Edits to a nanobody against a Vibrio DUF6817 domain-containing protein

Target, the DUF6817 domain-containing protein from Vibrio: MDKNKVYGRHHTSHLVHTAKILSDNGCNAATVVAGALHSLYDDAPMYGNKGANYNDRDTIIDIVGRDVEQLIFLYSKVHTARDFKQISSNDGGFVIHTENGDILLSDSELNCLADILLSDMIEQIVWCVDHKKLFTIEEAQEHLAKLVEVSQYATLSIRQLFDRYWKMSCAQA

Starting nanobody, numbered sequentially along the chain: QVQLVESGGGLVQVGGSLRLSCVVSGSSYSLIMMGWYRQAPGKRREMVADIYLSGDIDYAGSVKGRFTISRDNAKKTSYLQMNNVKPEDTGVYYCRLLREGDYWGQGTQVTVSS

Folding the sequences together gives this model.
Amino acid sequence: MDKNKVYGRHHTSHLVHTAKILSDNGCNAATVVAGALHSLYDDAPMYGNKGANYNDRDTIIDIVGRDVEQLIFLYSKVHTARDFKQISSNDGGFVIHTENGDILLSDSELNCLADILLSDMIEQIVWCVDHKKLFTIEEAQEHLAKLVEVSQYATLSIRQLFDRYWKMSCAQA
Amino acid sequence: QVQLVESGGGLVQVGGSLRLSCVVSGSSYSLIMMGWYRQAPGKRREMVADIYLSGDIDYAGSVKGRFTISRDNAKKTSYLQMNNVKPEDTGVYYCRLLREGDYWGQGTQVTVSS
């Protein structure tokens, strides 16, 4: 990506629409707010913003609350389908392996991460296809295919939304 | 319709190698993804490797550098080369094909012995 505007689109619009997807599909308030702020700790400035530093976590907690900040932090470690597929599953639960140690996930946190990731990716893919930017139908199909495994961990409403887009992409053959 | 048949499983010593094959038969659908998944006793089925039509590949971190997925589109076959196997690689290995539908094989057992 070459600018803080992705194909004439401000990052704020993407964040708002991601949160709207989550809200419209019945996700709880913490997940919706985390969706609106999902790139807060991200050093990938697709939209030219300067994310927060991990040293700022206490300040962010004071602003948005611990539950919201935790989801944003976890999402900074798991923000692609490839990252999500690396989450370990064993008898003790789910674990994110980072260079700074392992992070244990609750089932609820895993579900929220899946919801945010799907909503984030669906929003971008659909927008790009609708505005004929970057993605052919075949490329959208491959991006959605990577998310099929993620969708198995999403809440029912978000999974159903994903299934509709996935099926639509296959029908466009 | 579409059928997936895995082969090549069996007993292998720690540090050894094994090659799994998955032959796809049935109607000719456009391929989207061919993959290998595994399930150890008492655990959930997990991704081992996915290869997409574009050639993009996802590996589980636990097998990266040791396992290699490949495909031969002319033979409609996917391969999983397992090198330097460890006890934690023990499990039932499933071939997966994602097209307009989501297709799975019956599985092949891999047992890593010391």
């Amino acid at each position: 990506m070459d600018k803080n505007k992705v194909y004439g689109r401000h990052h704020t619009s993407h964040l708002v629409h991601t949160a709207k997807i989550l809200s419209d599909n019945g996700c709880n308030a913490a997940t919706v707010v985390a969706g609106a702020l999902h790139s807060l700790y991200d050093d990938a400035p697709m939209y030219g913003n300067k994310g927060a530093n991990y040293n700022d976590r206490d300040t962010i907690i004071d602003i948005v609350g611990r539950d919201v900040e935790q989801l944003i932090f976890l999402y900074s470690k798991v923000h692609t389908a490839r990252d999500f597929k690396q989450i370990s599953s064993n008898d003790g639960g789910f674990v994110i392996h980072t260079e700074n140690g392992d992070i244990l996930l609750s089932d609820s946190e895993l579900n929220c991460l899946a919801d945010i990731l799907l909503s984030d990716m669906i929003e971008q893919i659909v927008w790009c296809v609708d505005h004929k930017k970057l993605f052919t139908i075949e490329e959208a199909q491959e991006h959605l295919a990577k998310l099929v495994e993620v969708s198995q961990y999403a809440t029912l409403s978000i999974r159903q939304l994903f299934d509709r887009y996935w099926k639509m992409s296959c029908a466009q053959a | 319709q579409v059928q997936l048949v895995e082969s090549g499983g069996g007993l292998v010593q720690v540090g050894g190698s094994l090659r799994l094959s998955c032959v796809v038969s049935g109607s000719s659908y456009s391929l989207i993804m061919m993959g290998w998944y595994r399930q150890a006793p008492g655990k959930r089925r997990e991704m081992v490797a996915d290869i997409y039509l574009s050639g993009d590949i996802d590996y589980a971190g636990s097998v990266k550098g040791r396992f290699t997925i490949s495909r031969d589109n002319a033979k409609k076959t996917s391969y999983l080369q397992m090198n330097n196997v460890k006890p934690e690689d023990t499990g039932v290995y499933y071939c997966r094909l994602l097209r307009e539908g989501d297709y799975w094989g019956q599985g092949t057992q891999v047992t890593v012995s010391s």

All structures and outcomes here were computed by a predictive model, not measured, and real binding may differ.

The first variant was D56->W/R96->Y. Binder D56 in CDR2 had formed salt bridges with target R82 and K146, and R96 in CDR3 with target E149. The variant was predicted to be a worse binder than the starting design, which remained the incumbent. It could not be placed reliably on the target, probably because neither aromatic side chain could replace the lost charge pairing.

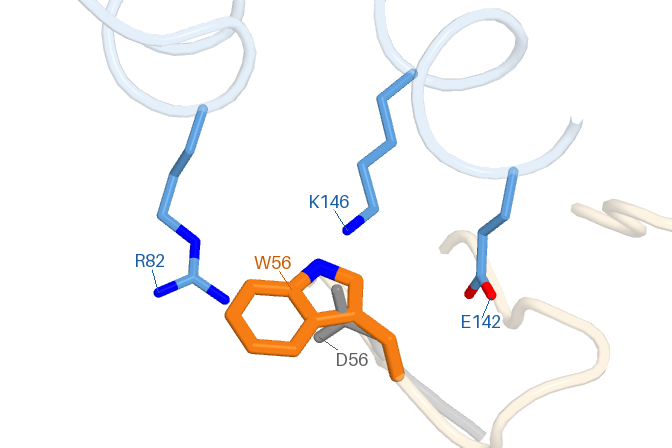
D56->W near target R82, E142 and K146, with the old side chain gray, the new one orange and target residues blue. In every panel, a dashed line is a polar contact in that particular model; the discussion ignores those that don't recur across predictions.

In L53->S/E100->F, binder L53 in CDR2 had made no lasting contact, and E100 in CDR3 had grazed target C170. Set against the incumbent, the variant was modelled as a weaker binder. Its position was uncertain, and such sparse original contacts did not explain the loss.

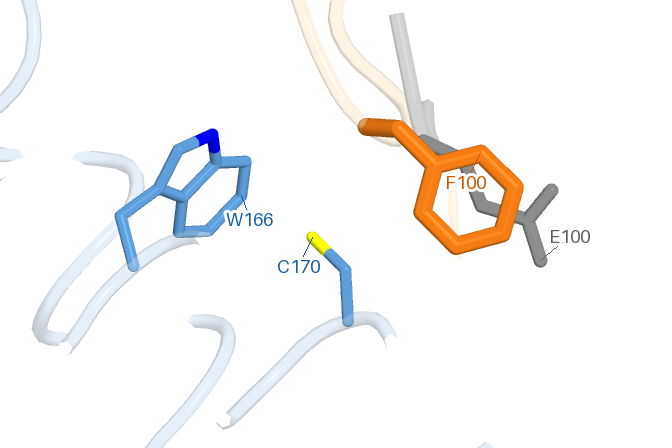
E100->F, overlaid on the earlier pose, near target W166 and C170.

S30->R/R99->L changed two loops. Binder S30 in CDR1 had lacked a steady partner, and R99 in CDR3 had brushed target W166 and C170. Following these edits, the nanobody was predicted to bind more strongly, and it became the incumbent. R30 lay against target E138 and hydrogen-bonded to Q141, while L99 remained peripheral. The long, positive arginine plausibly suited this acidic stretch of helix, although neither edit was tested alone. The gain came despite lost contacts from binder R44, D56 and Y59 to target F94, R82 and Q86, respectively.

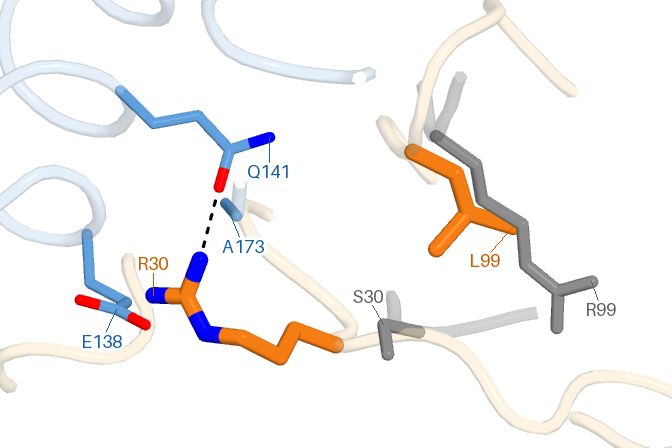
S30->R/R99->L with target E138, Q141 and A173.

Before Y52->H/L99->Y, binder Y52 in CDR2 had hydrogen-bonded to target K85 and rested against E142 and K146, while L99 had skimmed target W166 and C170. The computed effect on binding was strongly unfavorable. No dependable complex emerged. The shorter histidine may have been unable to reproduce tyrosine's combined packing and hydrogen bond.

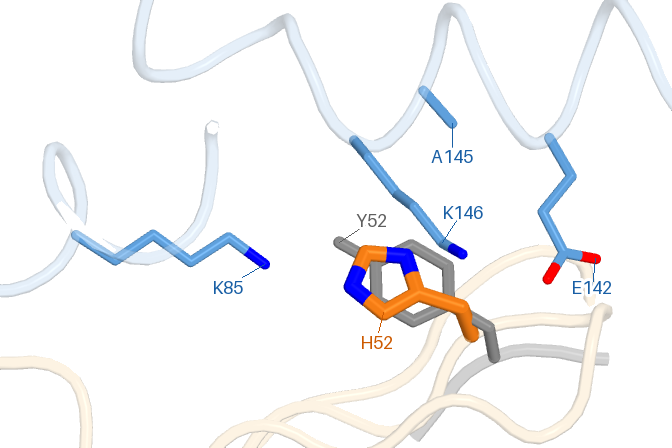
Y52->H, overlaid on the earlier pose, among target K85, E142, A145 and K146.

D58->L replaced a binder CDR2 aspartate that had formed salt bridges with target R82 and K85. The edit appeared to leave predicted affinity far lower, with no settled binding position. Leucine is roughly similar in shape but uncharged, so this single edit suggested that the basic patch needed a carboxylate opposite it.

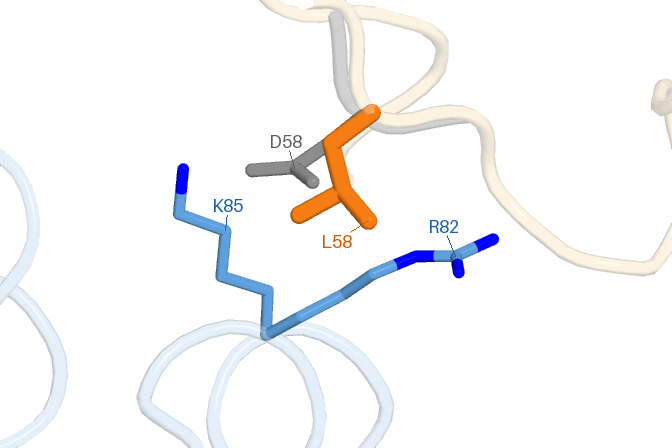
D58->L, overlaid on the earlier pose, beside target R82 and K85.

D58->Y/L98->F changed the same aspartate along with binder L98 in CDR3, which had nestled against target A145, V148 and W166. This variant greatly underperformed the incumbent in modelled binding and had no reliable placement. Losing the charge at 58 could have been enough, so the fit of phenylalanine against the hydrophobic patch remained unknown.

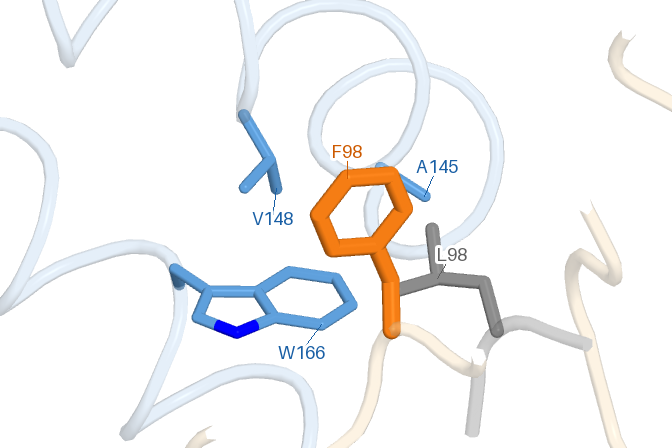
L98->F with target A145, V148 and W166.

In R30->P/E100->R, binder R30 had contacted target E138 and Q141, and E100 had leaned on target C170. The variant was predicted to be a far worse binder than the incumbent. Its interface was unresolved. Proline could not supply arginine's hydrogen bond and may have distorted CDR1, while the charge reversal at 100 may also have cost something.

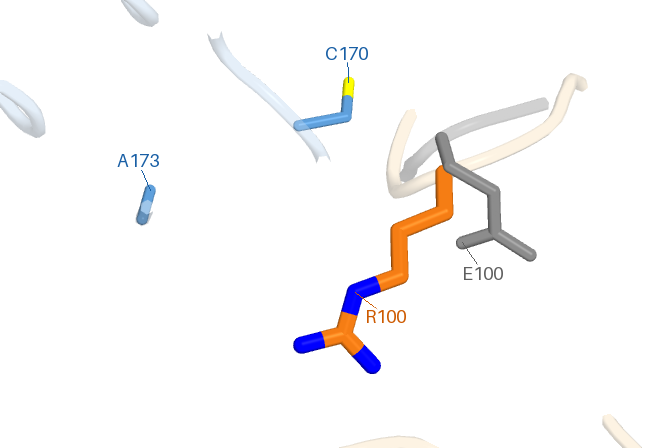
E100->R, overlaid on the earlier pose, near target C170 and A173.

M34->L altered a binder CDR1 residue with no consistent target contact. Set against the incumbent, it was a roughly equivalent binder in the prediction and was not carried forward. Leucine also stayed out of the interface, consistent with a tolerated exchange of similar hydrophobic side chains.

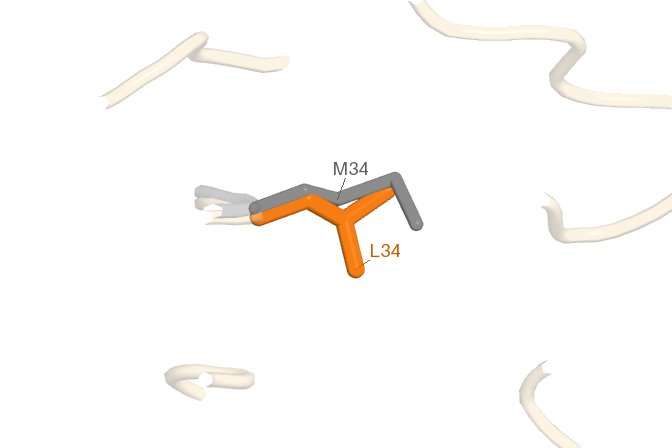
M34->L, with no target residue close enough to draw.

R30->W/D50->G replaced the binder arginine facing target E138 and Q141, and a CDR2 aspartate that had formed a salt bridge with target K85. Following these edits, the nanobody was expected to bind much more weakly. No clear binding arrangement was found. Glycine removed a charged partner of the target lysine, a likely cost that could not be separated from that of the tryptophan.

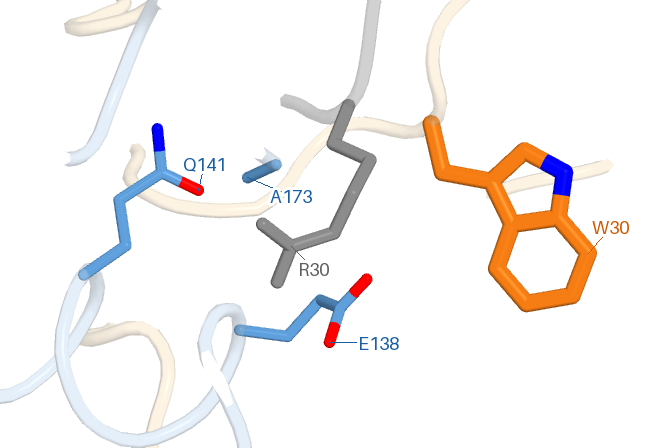
R30->W, overlaid on the earlier pose, near target E138, Q141 and A173.

Before S54->A/R96->P, binder S54 in CDR2 had made backbone and side-chain hydrogen bonds to target E142, and R96 had paired with target E149. The predicted effect on binding was strongly unfavorable, and the complex was poorly defined. Losing the hydroxyl and the positive charge could both have mattered, and proline may also have strained the base of CDR3.

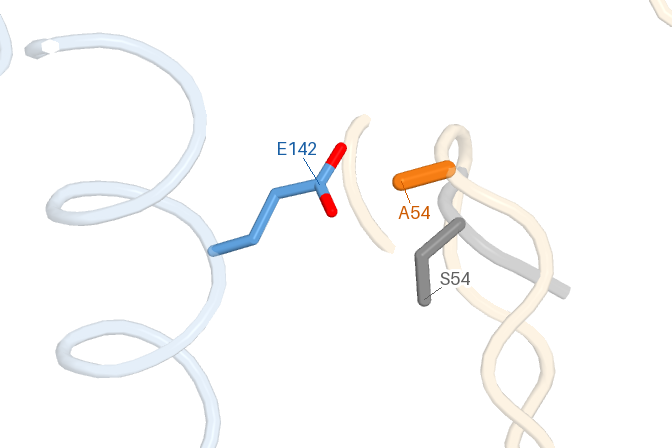
S54->A beside target E142.

D50->N/D56->V neutralized two binder aspartates. D50 had paired with target K85, and D56 with target K146 while lying near the like-charged E142. The edits seemed to leave computed affinity far lower, without a trustworthy placement. Any relief of repulsion was apparently outweighed by the lost salt bridges, even though asparagine kept aspartate's approximate shape.

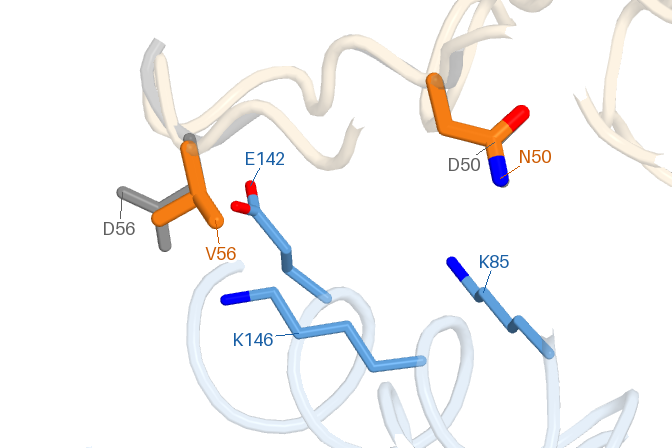
D50->N/D56->V, overlaid on the earlier pose, with target K85, E142 and K146.

Y52->F/S54->G removed two binder hydroxyls, from residues that had hydrogen-bonded to target K85 and E142, respectively. The variant fell far short of the incumbent in predicted binding and could not be positioned with confidence. Keeping the ring at 52 was not enough in this pair, which pointed to the hydrogen bonds, although glycine could also have loosened CDR2.

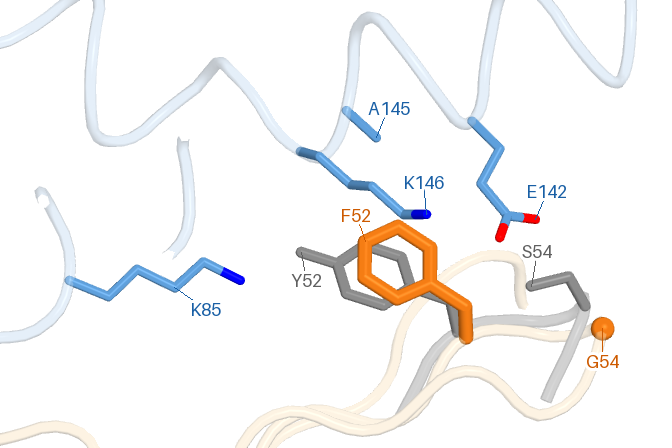
Y52->F/S54->G, overlaid on the earlier pose, with target K85, E142, A145 and K146.

In D58->E/L99->W, binder D58 had bridged target R82 and K85, and L99 had lightly touched target W166 and C170. The variant was modelled to be about as good a binder as the incumbent and was not kept. E58 retained only the salt bridge to target K85, and W99 stayed marginal. Binder framework residue R44 gained contact with target S88 and a hydrogen bond to Y153. Unlike leucine or tyrosine, glutamate preserved the negative charge at 58, which probably explained the tolerance.

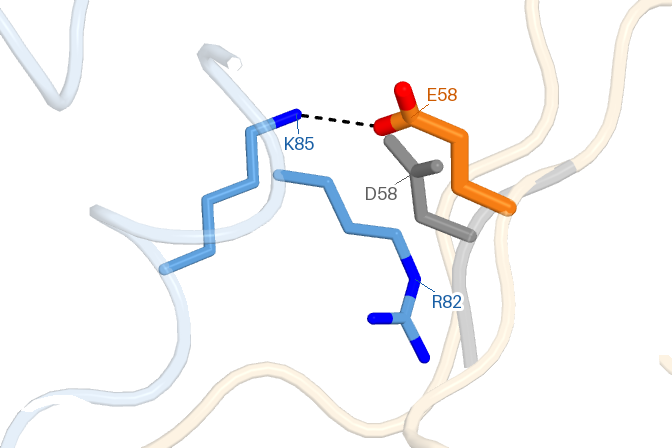
D58->E beside target R82 and K85.

D50->Y/E100->W put aromatic rings where binder D50 had paired with target K85 and E100 had rested on target C170. Set against the incumbent, the variant was a much weaker binder in the prediction. It found no well-defined position, and as with the other replacements at 50, the missing carboxylate was a plausible but unisolated cause.

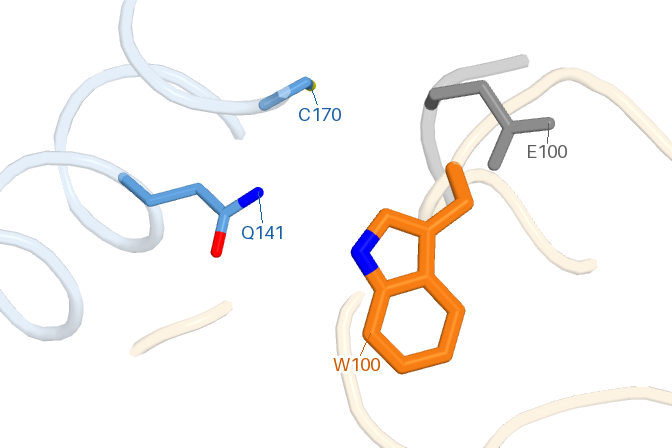
E100->W, overlaid on the earlier pose, near target Q141 and C170.

R30->S/D56->E restored the original serine where binder R30 had met target E138 and Q141, and lengthened the acid paired with target K146. Following these edits, the nanobody was expected to bind more weakly. S30 made no lasting contact, whereas E56 kept both the salt bridge and the proximity to target E142. The missing arginine contacts were therefore the likelier cause.

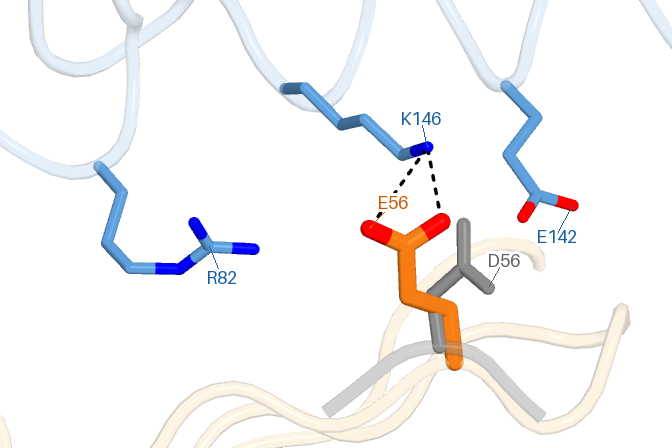
D56->E near target R82, E142 and K146.

Y29->S shortened a binder CDR1 residue that had no regular target partner. The computed effect on binding was favorable, and the variant became the incumbent. Serine likewise stayed clear of the target, so contacts did not explain the gain. An effect on the loop beside binder R30 was possible.

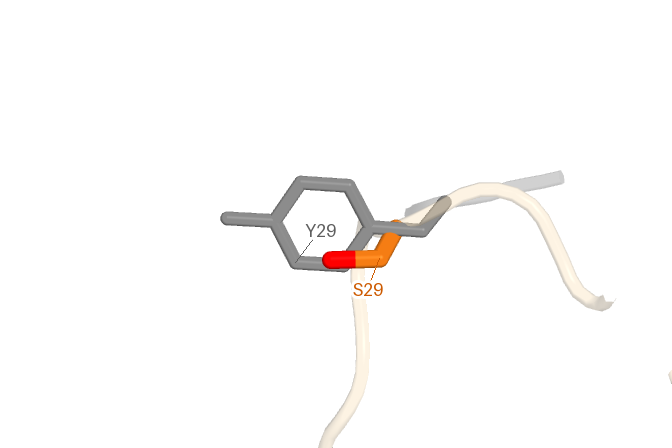
Y29->S, with no target residue near enough to show.

In L53->H/Y59->G, both in CDR2, binder L53 had grazed target E142, and Y59 had held no steady contact in the incumbent. The edits seemed to leave predicted affinity higher, and both were carried forward. H53 still only brushed target E142, G59 skimmed target R82 and Q86, and binder R30 gained a salt bridge with target E142. A small shift in how the nanobody sat may have allowed that pairing, but neither edit could be credited alone.

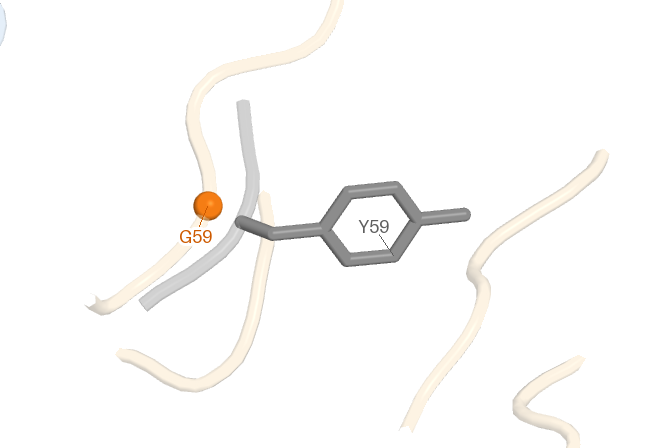
Y59->G, with no target residue close enough to draw.

Before Y52->K/D58->Y, binder Y52 had hydrogen-bonded to target K85 and lain against E142, A145 and K146, while binder D58 had touched target R82 and formed a salt bridge with K85. The variant greatly underperformed the incumbent in modelled binding and had no dependable placement. Adding a positive charge and removing a negative one beside the target's basic residues probably turned attraction into repulsion.

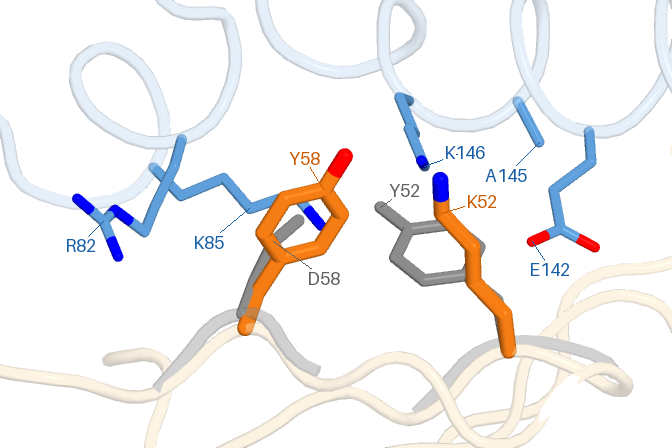
Y52->K/D58->Y, overlaid on the earlier pose, with target R82, K85, E142, A145 and K146.

The best design overall carried Y29->S/S30->R/L53->H/Y59->G/R99->L. It was predicted to bind far better than the starting nanobody, with a confidently modelled interface.

Final nanobody: QVQLVESGGGLVQVGGSLRLSCVVSGSSSRLIMMGWYRQAPGKRREMVADIYHSGDIDGAGSVKGRFTISRDNAKKTSYLQMNNVKPEDTGVYYCRLLLEGDYWGQGTQVTVSS

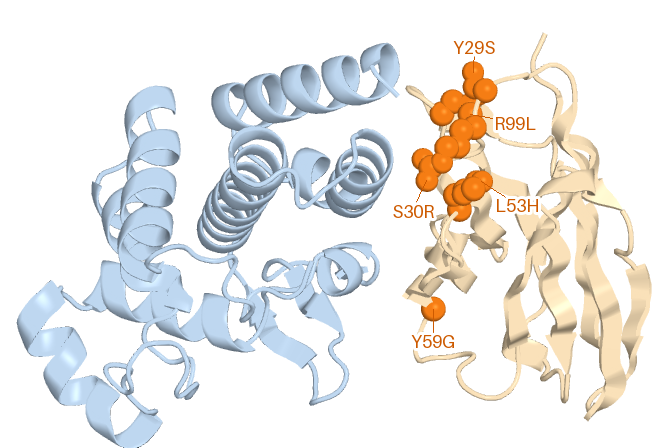
The final complex, with the target pale blue, the binder pale orange and the side chains that differ from the start as orange spheres.

The predictions favored a binder that matched this target's charged helices. In CDR2 that meant acids at 50 and 58 opposite target K85, and at 56 opposite target K146. The evidence was clearest at 58, where glutamate was tolerated and leucine alone was very costly. They also favored tyrosine at 52, which both packed against the helix and hydrogen-bonded to target K85, and serine at 54 for its hydrogen bonds to target E142. Arginine suited the acidic patches, at 30 facing target E138, Q141 and E142, and at 96 facing target E149.

Nonpolar contact came from binder I32 and L98 against target W166, and binder M47 against target K85 and Q86, though these were little tested. Away from the main contacts, the predictions favored serine at 29 and the pair of histidine at 53 and glycine at 59. They disfavored variants that neutralized the salt-bridging residues, removed the hydroxyls at 52 and 54, put proline at 30 or 96, or replaced binder E100 beside target C170. Most of those edits came in pairs, so their individual costs remained inferences.